The site on this target, a type II toxin-antitoxin system RelE/ParE family toxin from Actinomycetes, poses a problem of mixed chemistry. Aromatic and aliphatic side chains, which favor burial, lie among polar and charged groups, which need hydrogen-bond partners once water is pushed aside. A binder, here a nanobody, has to accommodate both. The structures and binding outcomes below were all predicted by computer, and none was measured.

Target sequence: MTPKKGLVARPLKSSEFAIEHVTSQAVTGWRDIVATQKSSAADAWNRLTKAPNQSDPKCHQLKGQLATIVRDGVEHDQWQYELSGGARIWFYIEGGTVKIVHVFTRHPNQTK

Starting nanobody: EVQLVESGGGLVQAGGSLRLSCVASGITVSTHALAWYRQPPGNERDWVATIFEDIIDYADSVKGRFTVSRDNAKNTLYLQMNSLEPEDTATYYCWDFQYDIWGQGTLVTVSS

Modelled complex:
């Protein structure tokens, strides 16, 4: 298989979290926000690699029944990062890695 | 016990239409994040569409041809598939993201 030319990823410090997509929707959704909201995607990357589990208005554990997510029989705290423009990343943290499960993109019917 | 049961698959000619159903029990379709995925023969499951509250997202390959809807009284999620192409041939699954529960799948075969 021929290696694909492309952008060089930012290397991570040993103190930073890795980020993985764990669904094909997360792959597609992340690609879309990188293509359409480059600055917001960069802000999300920086936040998720540095302090994904620090609560503030943009990044926090979801509430109610959404506060947890089950993956492979294991229950995890479910978090949301909200990008400018209303896109949202849902993720959990496992072993120093941010696991992106969904990336909701902005739609005409969204309330924000 | 949470269960998702898909139905409505079958053989259809290219250009045709089908509506798939996913009947849920043990969860409420109006409050859960639910998705349609499909698995083409010999390939991995690939995202089709997601519905959560009033947010509906589609994969690029199905936008404008597929529509997700739900009937809360019947606790059922629908996938209306129009302008079907041979590339849409797959086993279609509904998925409860929150509990990581899949239905058994329903086979859609689109012939040329």

Residues are numbered sequentially along each chain, not by an antibody scheme. Each variant carried one nanobody mutation and was compared with the running best, initially the starting design.

## Variant 1

The first mutation was Asp57 to Phe, in CDR2. The aspartate hydrogen-bonded to the target's Thr105 and His107 and rested against the latter. The bottom line was much poorer predicted binding. The new ring lay against the target's Phe104 and Pro108, while the binder's Phe52 lost touch with Phe104. Nonpolar contact apparently could not repay the lost hydrogen bonds in this design.

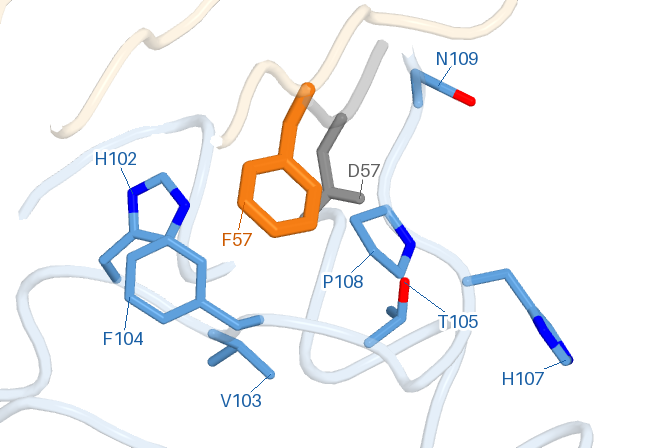
Asp57 to Phe, with the old side chain in gray, the new one in orange, and target residues including Phe104, Thr105, His107 and Pro108 in blue. In every panel, a dashed line is a polar contact in that particular model; some don't hold up in repeat predictions, and the text doesn't count them.

## Variant 2

Phe97 to Tyr altered a CDR3 ring that sat against the target's Trp90 and His102. The computed call was worse binding. Tyrosine kept Trp90, lost His102, reached Ile69 and Val101, and hydrogen-bonded to Gln78. That bond may not have covered the cost of fitting a longer, more polar side chain into a largely hydrophobic patch.

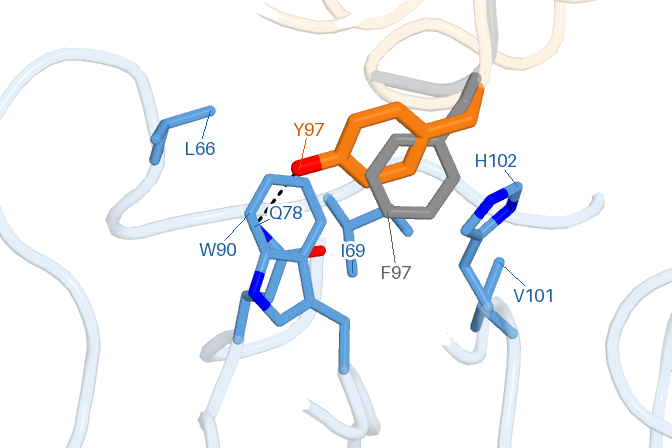
Phe97 to Tyr near the target's Ile69, Gln78, Trp90, Val101 and His102.

## Variant 3

Ala33 to Ile enlarged a CDR1 residue that touched the target's Trp90. By prediction, this probably left the nanobody binding less tightly. Isoleucine met the same tryptophan and found no new partner, so its branched bulk may simply have crowded the space.

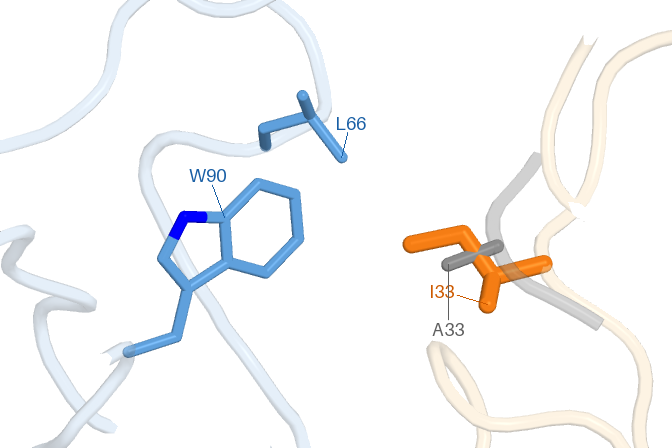
Ala33 to Ile beside the target's Leu66 and Trp90.

## Variant 4

Gln98 to Lys changed a CDR3 residue that lay along the target's Gln65, hydrogen-bonded to its backbone, and paired backbone to backbone with Val70. The mutation appeared beneficial to predicted binding and became the running best. Lysine kept those contacts and added hydrogen bonds to the side chain and backbone of the target's Thr68. Its long, flexible chain likely delivered the amino group to several oxygen acceptors at once.

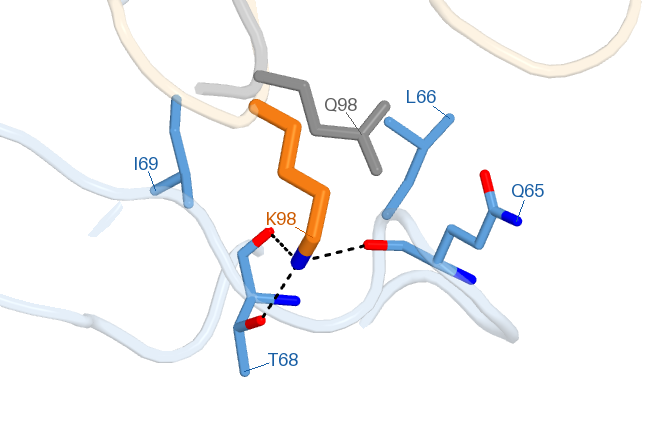
Gln98 to Lys near the target's Gln65, Leu66 and Thr68.

## Variant 5

Asp57 to Phe was tried again, now alongside Lys98. Here the aspartate hydrogen-bonded only to the target's Thr105. The likely effect was that modelled binding got neither stronger nor weaker, and Asp57 stayed. The ring settled against the target's Phe104, which the binder's Phe52 again lost. With no His107 bond to give up, the trade may have been more even, a reminder that a mutation's effect can depend on its background.

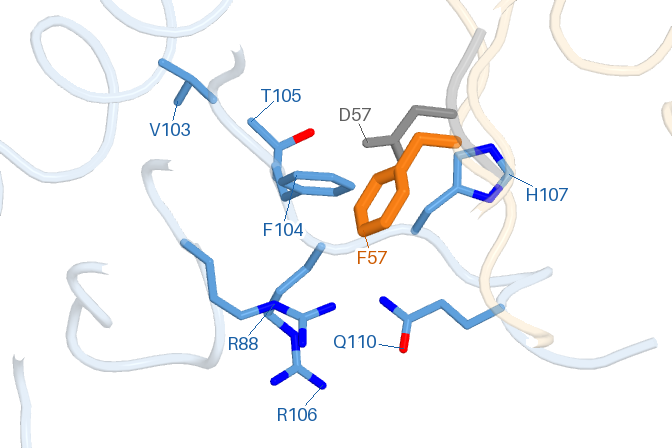
Asp57 to Phe near the target's Phe104, Thr105 and His107.

## Variant 6

Ile56 to Gln replaced a CDR2 residue that had no stable target contact in the running best. The bottom line was essentially unaffected predicted binding, so the mutation was not kept. Glutamine found no lasting partner either, consistent with a side chain contributing little directly.

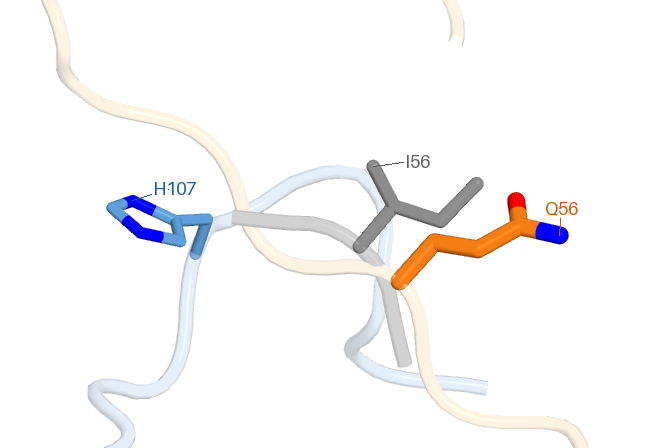
Ile56 to Gln near the target's His107.

## Variant 7

Phe52 to Arg removed a CDR2 ring nestled among the target's Leu66, Trp90 and Phe104. The computed call was far worse binding. Arginine still touched both aromatics, but it lost Leu66 and came close to the target's Arg88, and the nanobody shifted its position. Charge repulsion and poorer hydrophobic packing probably both contributed.

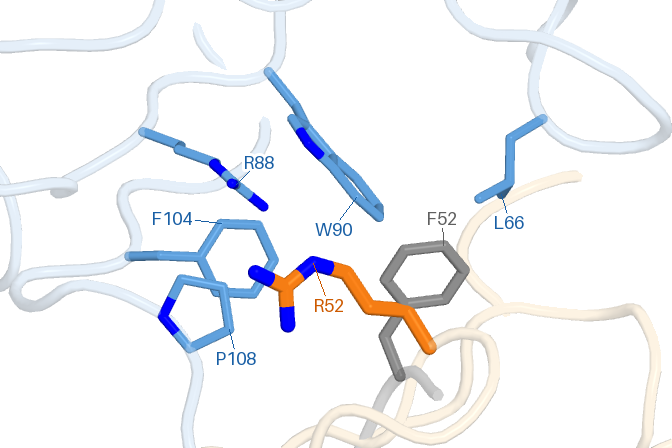
Phe52 to Arg among the target's Leu66, Arg88, Trp90 and Phe104.

## Variant 8

Asp57 to Ser shortened the side chain that hydrogen-bonded to the target's Thr105. In the model, this probably left the nanobody binding less tightly. Serine made no persistent contact. It seemingly gave up the aspartate's bonds without the compensating packing that phenylalanine had offered on this background.

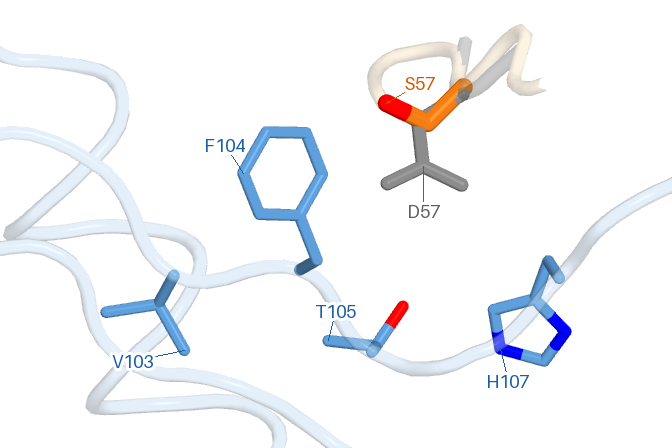
Asp57 to Ser near the target's Phe104, Thr105 and His107.

## Variant 9

Lys98 to Tyr put a ring in place of the chain that hydrogen-bonded to the target's Gln65 and Thr68. This appeared highly detrimental to predicted binding. Only the backbone pairing with the target's Val70 survived at this position, and the binder's Ala33 lost contact with Trp90. A rigid ring presumably could not reach the acceptors that lysine had served.

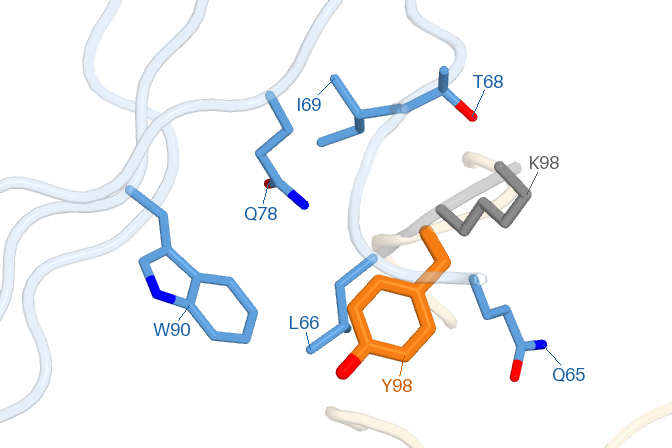
Lys98 to Tyr near the target's Gln65, Thr68 and Ile69.

## Variant 10

Trp95 to Phe shrank a CDR3 residue that grazed the target's Thr23, Arg71 and Val101. The likely effect was weaker computed binding. Phenylalanine brushed only Arg71, and several contacts elsewhere rearranged. The larger indole may have filled space or supported the loop more than its light contacts suggested.

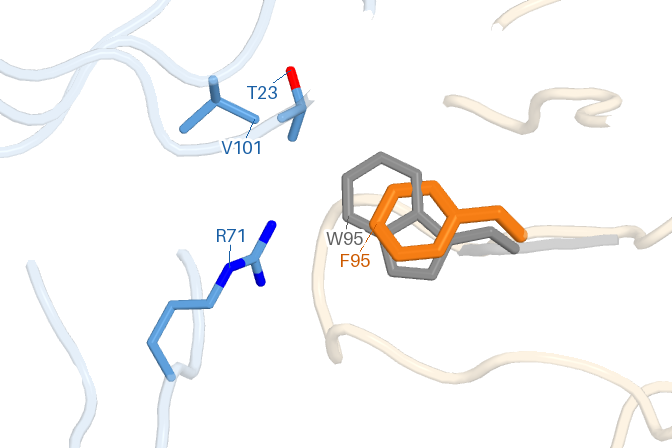
Trp95 to Phe near the target's Thr23, Arg71 and Val101.

## Variant 11

Thr31 to Ile changed a CDR1 residue that only skimmed the target's Gln65 and Leu66 in the running best. The bottom line was about the same predicted binding, and Thr31 stayed. Isoleucine hydrogen-bonded to Gln65 through its backbone, which requires no particular side chain and may explain the tolerance.

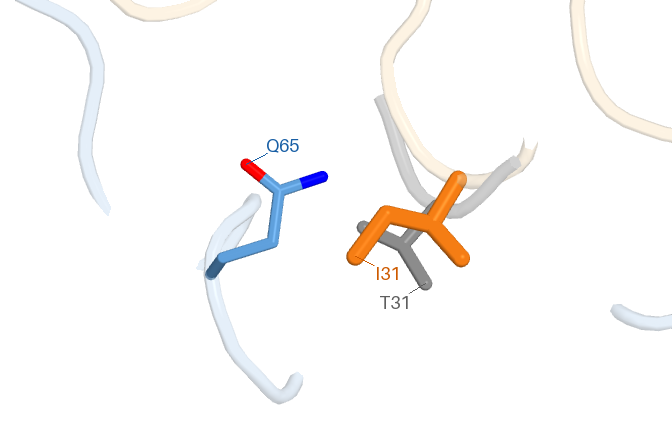
Thr31 to Ile beside the target's Gln65.

## Variant 12

Tyr99 to Val replaced a CDR3 ring in glancing contact with the target's Val70. The computed call was worse binding. Valine touched Val70 just as lightly, so the contacts did not explain the loss.

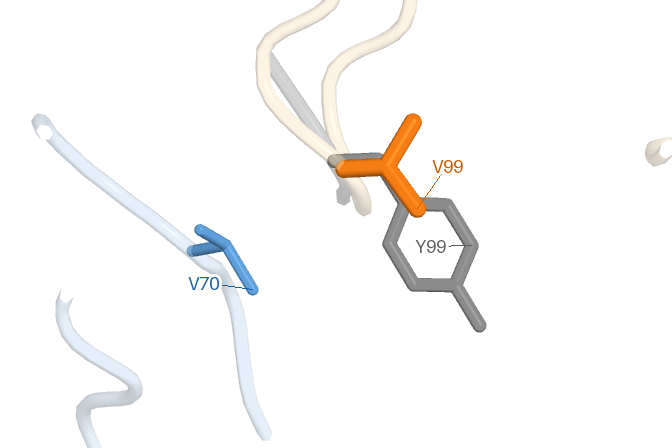
Tyr99 to Val beside the target's Val70.

## Variant 13

Ile55 to Gln made a CDR2 residue polar where it leaned on the target's His107. As modelled, this probably left the nanobody binding just as tightly, and it was not carried forward. Glutamine instead hydrogen-bonded to the target's Arg88 and the Thr105 backbone, apparently a fair exchange for the packing.

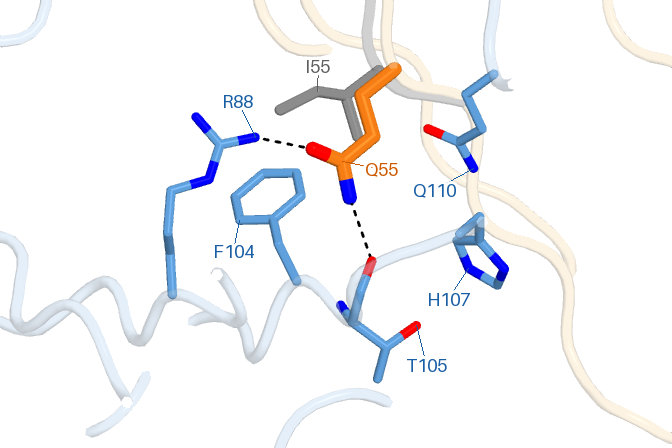
Ile55 to Gln near the target's Arg88, Thr105 and His107.

## Variant 14

Asp100 to Arg reversed a CDR3 charge that formed a salt bridge with the target's Arg71 while sitting near its like-charged Asp72. This appeared severely detrimental to predicted binding. No reliable bound arrangement emerged, so new contacts could not be assigned. Most plausibly, turning attraction to Arg71 into repulsion outweighed any benefit from Asp72.

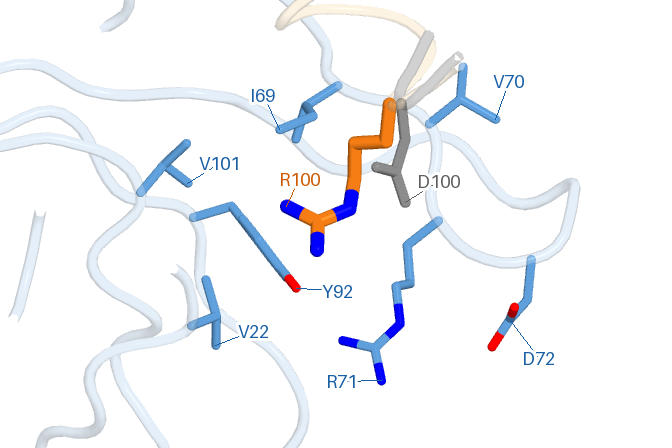
Asp100 to Arg near the target's Arg71 and Asp72.

## Variant 15

Lys98 to Asn shortened and neutralized the side chain bonded to the target's Gln65 and Thr68. The likely effect was much weaker computed binding. The nanobody could not be placed on the target with confidence. Since the neutral but longer glutamine had been workable, insufficient reach seemed a likelier cause than lost charge alone.

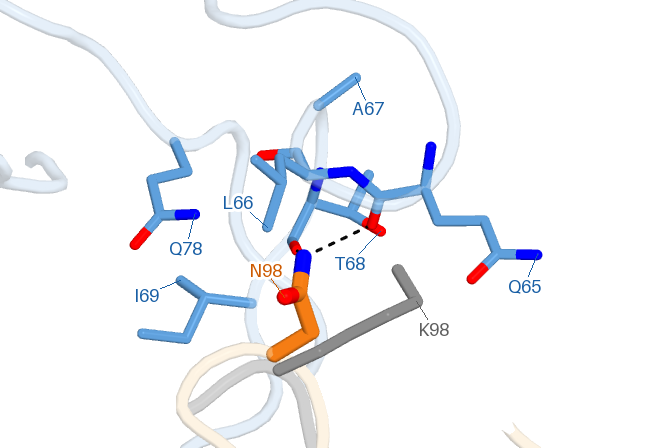
Lys98 to Asn near the target's Gln65 and Thr68.

## Variant 16

Ile56 to Thr revisited the CDR2 position that lacked a stable target contact. The bottom line was improved predicted binding, and this became the running best, with Lys98 retained. Threonine had no lasting contact either. Elsewhere, the backbones of the binder's Phe97 and Lys98 gained hydrogen bonds to the target's Arg71, while Asp57 lost its bond to the Thr105 backbone. The effect was probably indirect, and the contacts did not show why threonine helped when glutamine had not.

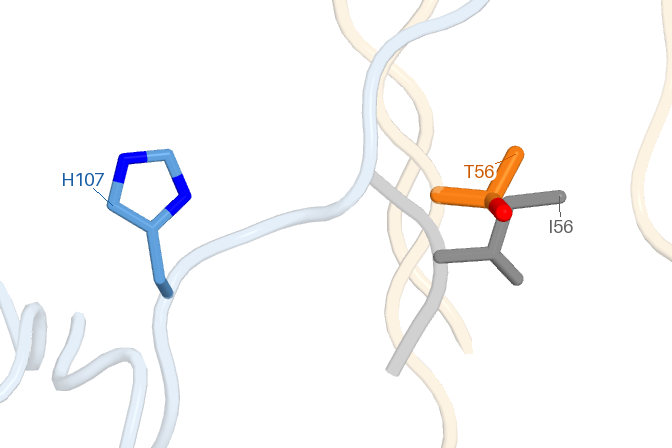
Ile56 to Thr near the target's His107.

## Variant 17

Trp95 to Asp put a small acid in place of the indole that brushed the target's Thr23, Arg71 and Val101. The computed call was worse binding. Aspartate formed no steady contact, even with Arg71 nearby, and the binder's Phe97 lost its contacts with Arg71 and Val101. As with phenylalanine, the missing bulk may have mattered.

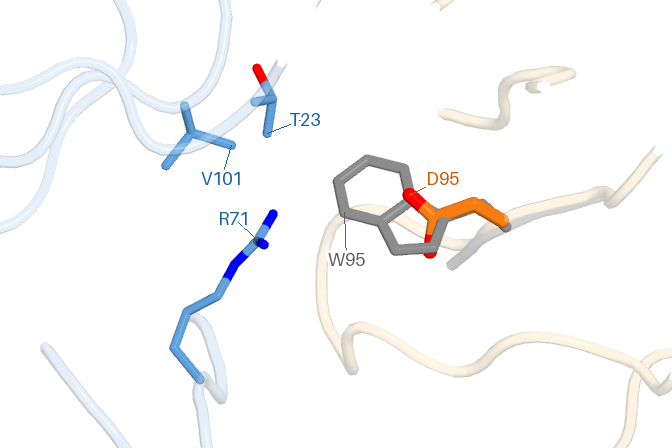
Trp95 to Asp near the target's Thr23, Arg71 and Val101.

## Variant 18

Phe97 to Leu replaced the ring that now lay against the target's Trp90, Val101 and His102 and whose backbone bonded to Arg71. By prediction, this probably left the nanobody binding more tightly, and it became the running best. Leucine lost the Arg71 bond but kept all three packing partners and added Ile69, while the binder's Phe52 regained the target's Phe104. Together with the tyrosine result, this suggested that a compact, nonpolar side chain fitted the patch best.

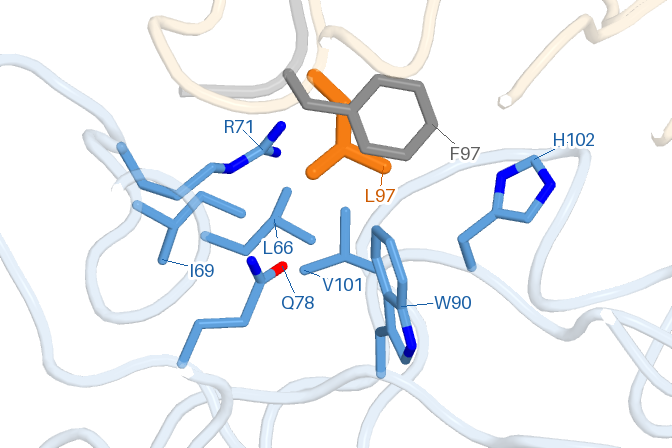
Phe97 to Leu among the target's Ile69, Trp90, Val101 and His102.

## What the target wants

The best design overall combined Gln98 to Lys, Ile56 to Thr and Phe97 to Leu. Its predicted binding was far better than the starting design's, and its interface was modelled with confidence.

Final nanobody: EVQLVESGGGLVQAGGSLRLSCVASGITVSTHALAWYRQPPGNERDWVATIFEDITDYADSVKGRFTVSRDNAKNTLYLQMNSLEPEDTATYYCWDLKYDIWGQGTLVTVSS

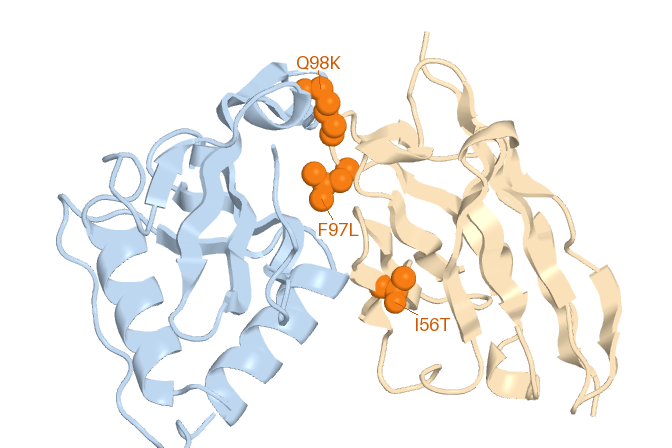
The final complex, with the target in pale blue, the nanobody in pale orange, and the side chains that differ from the start as orange spheres.

The predictions favored a hydrophobic core around the target's Trp90, with the binder's Phe52 also covering Leu66 and Phe104, Leu97 covering Ile69, Val101 and His102, and a small residue at binder position 33. Beside this core they favored a long hydrogen-bond donor, Lys98, for the target's Gln65 and Thr68, and an acid, Asp100, for its Arg71. Backbone hydrogen bonds from the binder's Thr31, Trp47, Thr56 and Lys98 reached the target's Gln65, Ser24, Arg106 and Val70, respectively.

At the binder's edges, the predictions preferred threonine at 56 and the large rings of Trp95 and Tyr99, despite their modest contacts. Positions 31 and 55 tolerated the one swap each received, and nothing tried at 57 beat aspartate. They argued most strongly against arginine at 52 or 100, where it would face the target's own arginines, and against a short or aromatic side chain at 98.